# Reading mutations in a minibinder against a replication protein O domain

Target sequence: MAKPQPFAGIPNRVIDHPDFNKLSGNEIRLLLWFAYQYKGKNNGKLCAVWSQVKHRGFKSQTTLSNAIKGLRQKGFIELAKGNALTQSGRTPNYYAVTWEKVDEIRGFEMDLKPTRTALRTFIDVIDNPKP

Starting binder sequence: SEDEEIERELEEAADVARKDLKENYFPNATLELIDAFIATLDGEENYMVGFLAREGDSRTLIIMRIERNS

The two are predicted to dock like this:
């Protein structure tokens, strides 16, 4: 018998926010990819590496880059650590999803400081009354 | 074609995921497929399938991974 497959959810407050309706198909795909990577203790160390998605997920590196830019501009992810040259080569950009707190991660220093609460509440959508 | 075969594989993976989600987690929800794609984790290709689960006025966006060779 196969083991249950792992899954992740994006909170209702995020998907109910008006900015969610502005996301393109590529941005939604990338958002799902970031949401899957988040495992509860690694927010700030998420990445979208071209080699992971180049064959079947995204048609070009430019398409991936634009989706990242779009998610940042619309406030769904935040740059946590810029790429850098190391002994092992160049590291990727690392991101945090904005609906969770930024985690303190042992052995991983980032430019974005750990937080106690989410970077973005998304709650202002709930207070958008209709006339 | 190879693209058509991949699309069929993604549809099959989505059907497996939908059945698992319906039976084990969301028995009373409708599950709308939002996206399906392949991504590589630790050198292994995986199907990634995203669903919008609706139950009454409640919505939940879900992403599930299915190993391509499982």
């Amino acid at each position: 018998m196969a083991k249950p497959q792992p899954f992740a959810g994006i909170p209702n407050r995020v998907i109910d926010h008006p900015d969610f309706n502005k996301l393109s198909g590529n941005e939604i795909r990338l958002l799902l990819w970031f949401a899957y990577q988040y495992k509860g203790k690694n927010n700030g160390k998420l990445c979208a590496v071209w080699s992971q998605v180049k064959h079947r997920g995204f048609k070009s590196q430019t398409t991936l880059s634009n989706a990242i830019k779009g998610l940042r501009q619309k406030g769904f992810i935040e740059l946590a650590k810029g790429n850098a040259l190391t002994q092992s080569g160049r590291t990727p950009n690392y991101y945090a999803v904005t609906w969770e707190k930024v985690d303190e991660i042992r052995g991983f220093e980032m430019d974005l400081k750990p937080t106690r609460t989410a970077l973005r509440t998304f709650i202002d959508v709930i207070d958008n009354p209709k006339p | 074609s190879e693209d058509e075969e991949i699309e069929r594989e993604l549809e099959e993976a989505a059907d497996v995921a939908r059945k698992d989600l319906k039976e084990n987690y969301f028995p009373n929800a409708t599950l709308e497929l939002i996206d399906a794609f392949i991504a590589t984790l630790d050198g292994e290709e995986n199907y990634m399938v995203g669903f919008l689960a609706r139950e009454g006025d409640s919505r939940t966006l879900i992403i599930m991974r299915i190993e391509r060779n499982s």

The target is a bacteriophage lambda replication protein O N-terminal domain-containing protein from Alteromonadaceae. The site spans its N-terminal loop, including Phe7, a short strand from Ala8 to Ile10, helical surfaces bearing Arg29, Leu32, Trp33, Tyr36 and Gln52, and a loop carrying Arg56. The 70-residue binder meets it with a helix and three strands.

All structures and binding outcomes here are computed predictions, with no experimental measurements behind them. Each design mutates the parent sequence, meaning the best binder so far.

## 1. Ile62Leu+Glu67Leu

Would Ile62Leu+Glu67Leu outcompete the parent sequence for the target?

Prediction: No, it would plausibly lose by a wide margin.

In the binder's third strand, Ile62 rests against target Phe7, while Glu67 has no lasting partner on the target. The variant cannot be placed reliably, and the effect of rebranching one side chain cannot be separated from that of removing the other's charge. Neither mutation is kept.

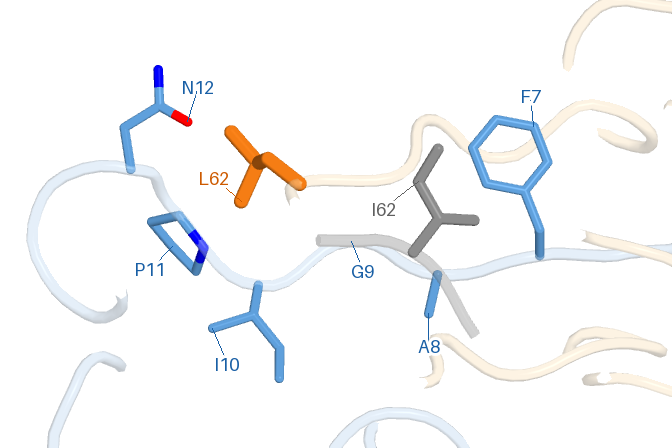
Ile62Leu overlaid on the parent pose near target Phe7 to Asn12, with the old side chain gray, the new one orange and target residues blue. Throughout, dashed lines are the polar contacts of just the one model drawn; a bond that most other predictions lack is treated as absent in the text.

## 2. Ile38Val+Arg65Glu

Could Ile38Val+Arg65Glu boost binding to the target?

Prediction: No, binding likely stays level.

On the binder's first strand, the smaller Val38 still touches target Arg56. On the third, Glu65 lies against target Tyr36 and hydrogen-bonds to it, as arginine does. These preserved contacts may explain why even a charge reversal is tolerated. The parent sequence stays.

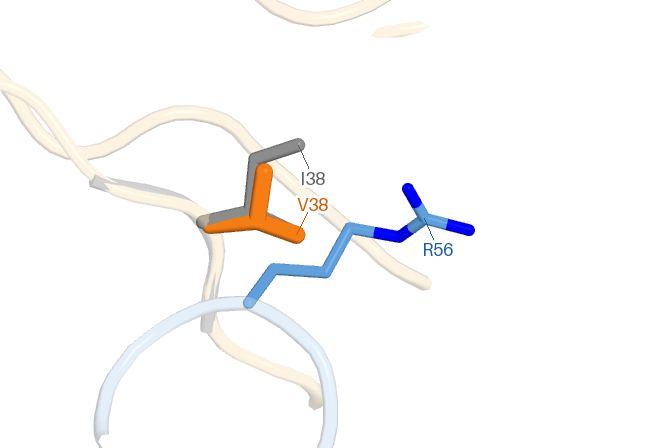
Ile38Val beside target Arg56.

## 3. Phe37Ser+Thr40Trp

Should Phe37Ser+Thr40Trp bind worse than the parent sequence?

Prediction: Yes, it should bind far worse.

Both positions lie in the binder's first strand. Phe37 covers target Arg29 and Gly57, and Thr40 makes a backbone hydrogen bond with target Gln52. No dependable complex emerges for the variant, which is dropped. Losing the aromatic ring, adding a bulky indole, or both could be responsible.

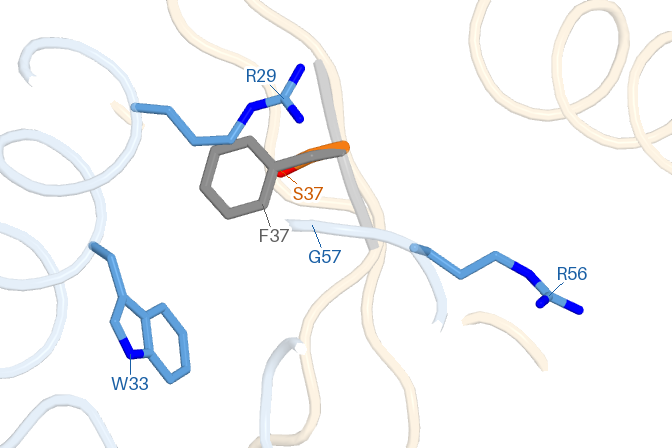
Phe37Ser overlaid on the parent pose near target Arg29, Trp33, Arg56 and Gly57.

## 4. Asp35Ser+Phe37Ile

What is the binding verdict on Asp35Ser+Phe37Ile?

Prediction: Unfavorable, with much weaker binding expected.

Binder Asp35, also in the first strand, forms a salt bridge with target Arg29, the residue that binder Phe37 leans on. Serine lacks the charge and isoleucine the flat ring, so the pair may undo two ways of holding one arginine. The variant's placement is uncertain, and it is set aside.

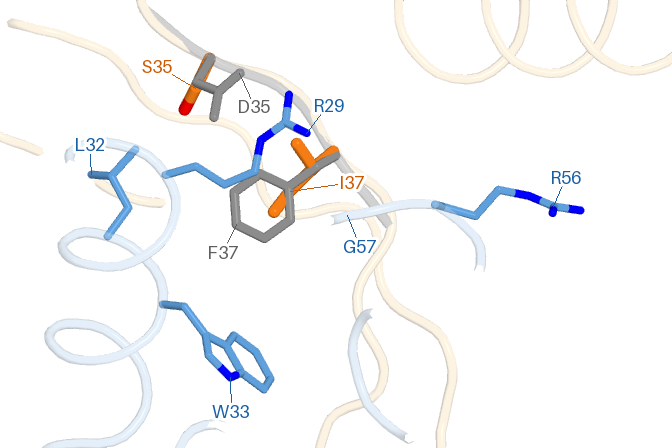
Asp35Ser+Phe37Ile overlaid on the parent pose near target Arg29, Leu32 and Trp33.

## 5. Ser58Gln

Is Ser58Gln likely to gain or lose affinity?

Prediction: Likely neither; affinity probably holds.

Ser58, in the binder's third strand, only grazes target Asn12, whereas the longer glutamine hydrogen-bonds to it. A new hydrogen bond often just replaces one made with water, which may be why nothing is gained. The parent sequence keeps its serine.

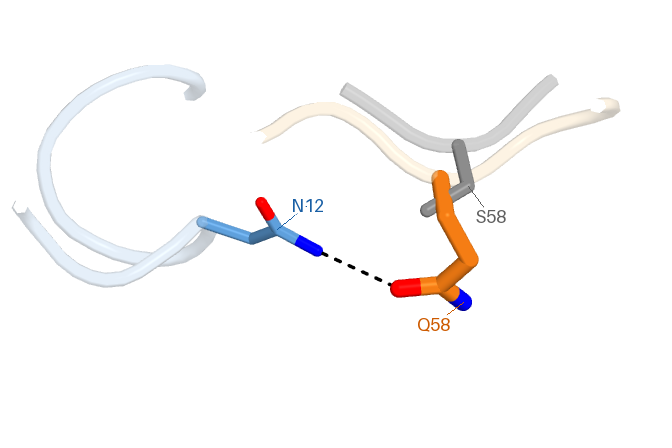
Ser58Gln beside target Asn12.

## 6. Phe37Asp+Leu52Tyr

Is Phe37Asp+Leu52Tyr a poorer binder than the parent sequence?

Prediction: Yes, it is modelled as a far poorer one.

Aspartate replaces the binder's ring beside target Arg29, and tyrosine enlarges a second-strand residue that brushes target Ile15. Despite the possible charge pairing, no reliable binding arrangement appears, and both mutations are discarded. Every Phe37 replacement so far accompanies a large loss, suggesting that the ring matters, although none is tested alone.

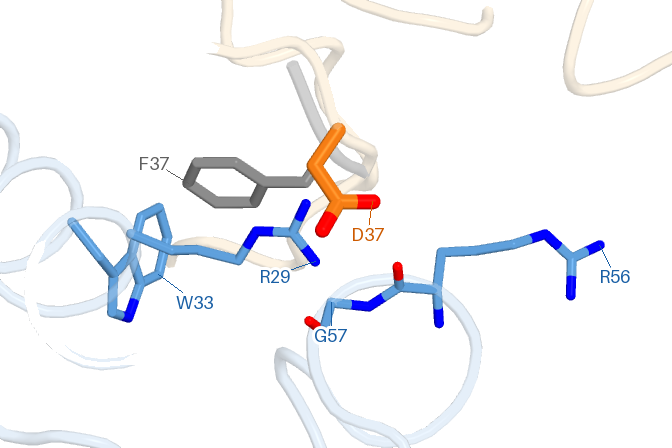
Phe37Asp overlaid on the parent pose near target Arg29, Trp33, Arg56 and Gly57.

## 7. Glu67Arg

Would Glu67Arg outcompete the parent sequence?

Prediction: No, it would plausibly fall far behind.

Binder Glu67 makes no persistent target contact, yet reversing its charge leaves the complex poorly defined. The contacts do not explain this. The glutamate, which stays, may support the binder's fold or charge balance, and its removal could also account for design 1.

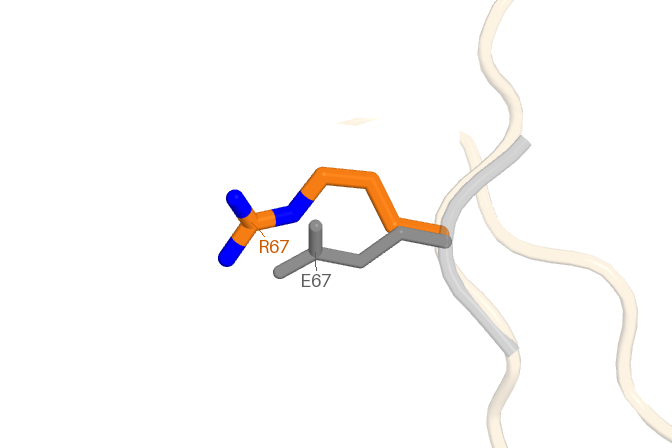
Glu67Arg overlaid on the parent pose, with no target residue close enough to draw.

## 8. Asp35Ile

Could Asp35Ile strengthen the binder's hold on the target?

Prediction: No, it likely reduces binding sharply.

Isoleucine still touches target Arg29 but cannot form the salt bridge. Elsewhere, binder Glu2 loses its salt bridge with target Arg56, and binder Ile63 loses touch with target Ala35. This single mutation suggests that nonpolar contact cannot stand in for the charge pair, and Asp35 stays.

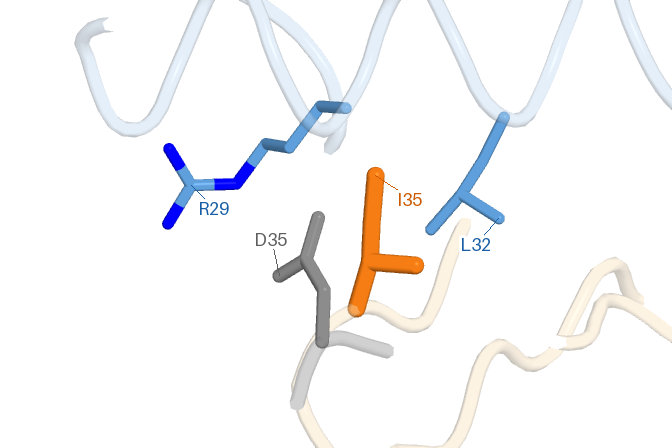
Asp35Ile beside target Arg29 and Leu32.

## 9. Ile38Tyr+Leu41Ser

Should we expect Ile38Tyr+Leu41Ser to bind worse than the parent sequence?

Prediction: Yes, far worse.

In the binder's first strand, Ile38 meets target Arg56, and Leu41 nestles against target Trp33 and Tyr36. A small, polar serine would probably cover those rings poorly, and tyrosine may be too bulky at position 38. Without a trustworthy model of the complex, either remains possible. Neither mutation is kept.

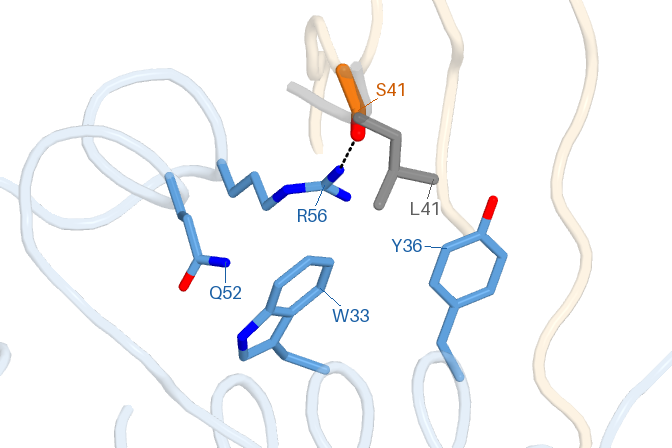
Leu41Ser with target Trp33, Tyr36, Gln52 and Arg56.

## 10. Ile63Met

What is the verdict on Ile63Met?

Prediction: Unfavorable, with a large drop in computed binding.

Ile63, in the binder's third strand, pairs its backbone with target Ala8 and fits among target Ala8, Leu32, Ala35 and Tyr36. Methionine preserves the backbone bond but gives up the packing against both alanines. Its flexible, unbranched chain seems to fill this hollow less well, so isoleucine stays.

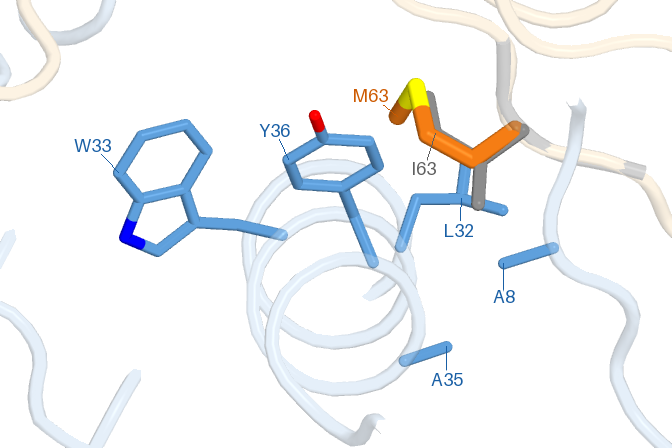
Ile63Met among target Ala8, Leu32, Trp33, Ala35 and Tyr36.

## 11. Leu61Glu+Met64Arg

Is Leu61Glu+Met64Arg likely to gain or lose affinity?

Prediction: It is likely to lose a great deal.

In the binder's third strand, Leu61 sits among target Ile10, Ile15, Phe20 and Leu32, while Met64 lies against target Pro6 and Phe7. The variant finds no convincing placement and is dropped. Burying glutamate in that hydrophobic cluster is a plausible cause, though arginine may contribute.

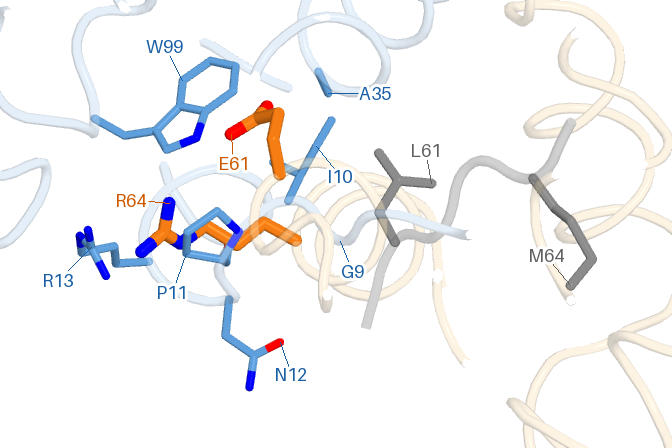
Leu61Glu+Met64Arg overlaid on the parent pose near target Gly9 to Arg13, Ala35 and Trp99.

## 12. Thr40Val+Arg65Ala

Is Thr40Val+Arg65Ala a poorer binder than the parent sequence?

Prediction: No, it is modelled as a better one.

Binder Val40 swaps a hydroxyl for a methyl while keeping its backbone bond and packing with target Gln52. Binder Ala65 still touches target Tyr36 but no longer hydrogen-bonds to it, so that bond appears dispensable. Meanwhile, target Arg56 gains a salt bridge with binder Asp3 and is no longer close to the like charge of binder Arg68.

More favorable charge pairing may help, but neither mutation can take sole credit. Both enter the parent sequence.

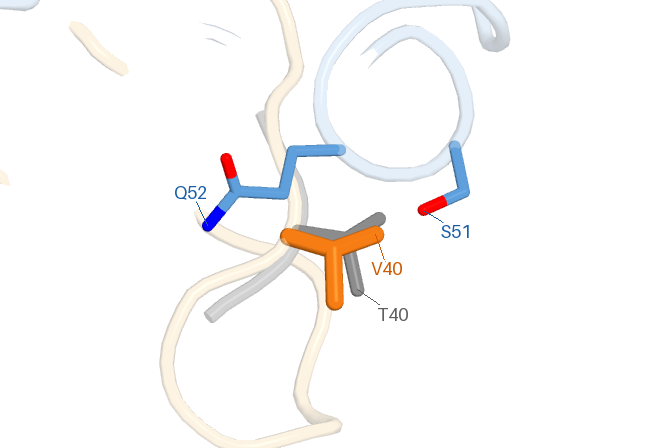
Thr40Val beside target Ser51 and Gln52.

## 13. Asp35Val+Ala36Leu

Would Asp35Val+Ala36Leu outcompete the new parent sequence?

Prediction: No, it would plausibly lose heavily.

Binder Val35 touches target Arg29 and Leu32 but forfeits the salt bridge. Its neighbor Leu36 only skims target Arg29 and Arg56, losing the backbone hydrogen bond that alanine makes to the former. As in design 8, polar contacts with this arginine seem hard to replace. The pair is discarded.

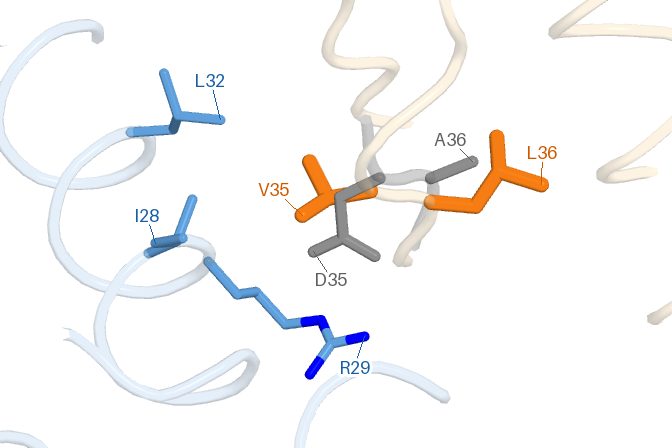
Asp35Val+Ala36Leu near target Ile28, Arg29 and Leu32.

## 14. Ala39Met+Arg59Thr

Could Ala39Met+Arg59Thr boost binding?

Prediction: No, it likely weakens binding greatly.

In the binder's first strand, Met39 keeps alanine's contact with target Trp33 and also reaches target Gln52 and Val53. In the third, Thr59 still touches target Ile15 and gains a backbone hydrogen bond to target Asn12. However, it loses arginine's salt bridge with target Asp16 and hydrogen bond to the backbone of target Ile15. Those losses, or crowding by methionine, could explain the result. Neither mutation is kept.

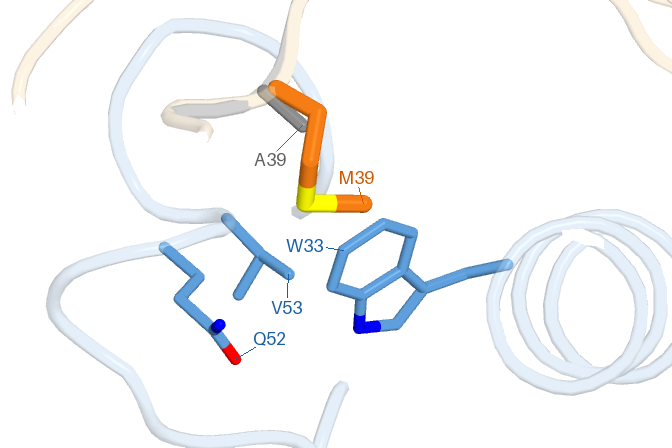
Ala39Met beside target Trp33, Gln52 and Val53.

## 15. Phe51Met

Should Phe51Met bind worse than the parent sequence?

Prediction: Yes, it should bind much worse.

Phe51, in the binder's second strand, has no consistent target contact, yet the variant cannot be positioned with confidence. Interface contacts offer no explanation; the ring may help hold the binder in shape. Phenylalanine stays.

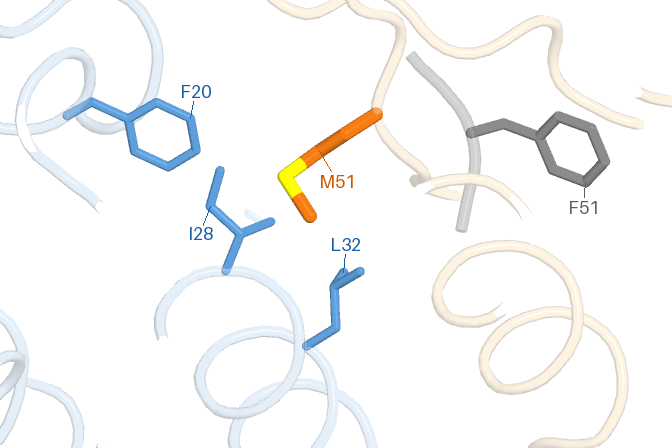
Phe51Met with target Phe20, Ile28 and Leu32.

## 16. Asn28Gly+Leu41Ile

What is the binding verdict on Asn28Gly+Leu41Ile?

Prediction: Favorable, with stronger binding expected.

Binder position 28 lies in a loop and makes no lasting target contact before or after. Binder Ile41 meets target Trp33 and Tyr36 just as leucine does, so the contacts leave the gain unexplained. Glycine may ease a turn, or the beta-branched isoleucine may suit the strand while remaining hydrophobic. Both are carried forward.

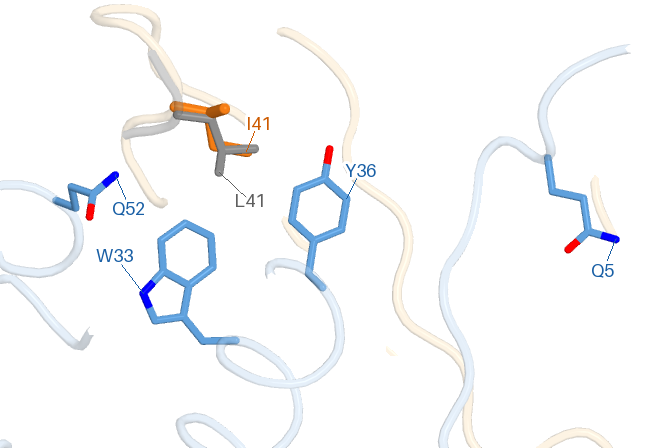
Leu41Ile with target Gln5, Trp33, Tyr36 and Gln52.

## 17. Met64Gln

Is Met64Gln likely to gain or lose affinity?

Prediction: It is likely to gain affinity.

In this parent sequence, Met64 rests on target Pro6. Glutamine instead lies against target Phe7 and hydrogen-bonds to the backbone of target Gln5. Glu12, Ala13 and Val16 in the binder's helix also gain contact with target Met1. The amide may help settle the target's N-terminal loop against the binder, and it joins the parent sequence.

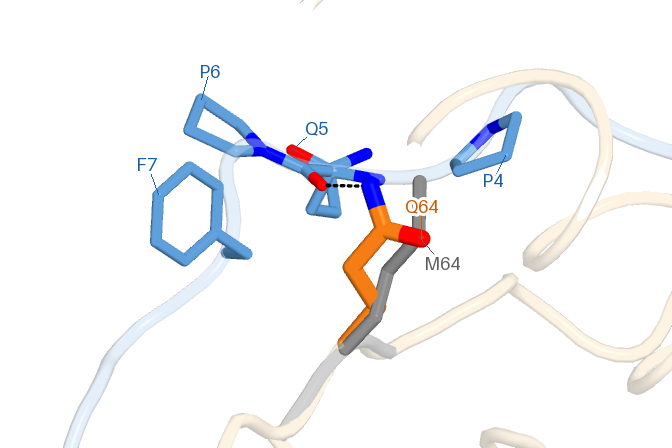
Met64Gln beside target Pro4, Gln5, Pro6 and Phe7.

## 18. Ile63Phe

Is Ile63Phe a poorer binder than the parent sequence?

Prediction: Yes, it is expected to be far poorer.

Phenylalanine retains isoleucine's contacts and adds target Gly9 and Ala35. However, the binder's first strand loses backbone hydrogen bonds from Ala36 to target Arg29 and from Ile38 to target Arg56. The larger ring may wedge the surfaces apart, gaining local contact at a cost elsewhere. Isoleucine stays.

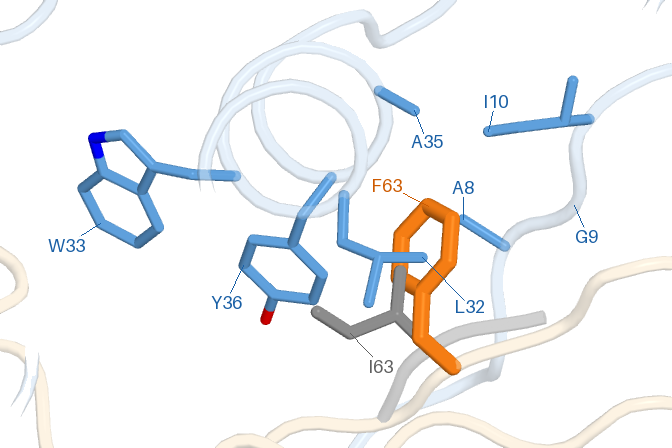
Ile63Phe among target Ala8, Gly9, Leu32, Ala35 and Tyr36.

## What this target wants from a binder

The best overall is design 17, Asn28Gly+Thr40Val+Leu41Ile+Met64Gln+Arg65Ala relative to the start. It is predicted to bind far better than the starting binder, with a confidently modelled interface.

Final binder sequence: SEDEEIERELEEAADVARKDLKENYFPGATLELIDAFIAVIDGEENYMVGFLAREGDSRTLIIQAIERNS

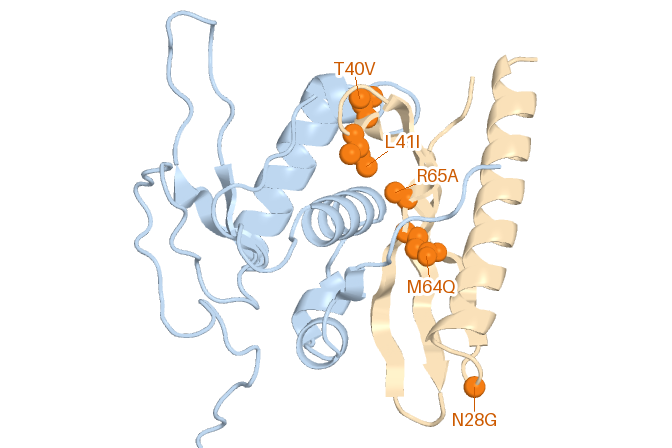
The whole final complex, with the target pale blue, the binder pale orange and side chains that differ from the start as orange spheres.

The predictions favor a binder whose third strand pairs with target Ala8 and Ile10 and presents hydrophobic Leu61 and Ile63 to the surface around target Leu32. Shape appears to matter at binder position 63, where isoleucine far outperforms methionine and phenylalanine. At position 64, they favor glutamine, whose amide reaches the backbone of the target's N-terminal loop.

Along the first strand, they favor acidic Asp35 opposite target Arg29. Paired mutations give less direct support for aromatic Phe37 beside it, a branched hydrophobic residue at position 41 against target Trp33 and Tyr36, and the third strand's Arg59 opposite target Asp16. Binder Val40 with Ala65, and Gly28 with Ile41, are supported only as pairs.

The predictions argue against trading the binder's salt bridges for nonpolar contact and, more tentatively, against polar side chains at positions 37, 41 and 61. They also favor leaving binder Phe51 and Glu67 in place, even though neither steadily touches the target.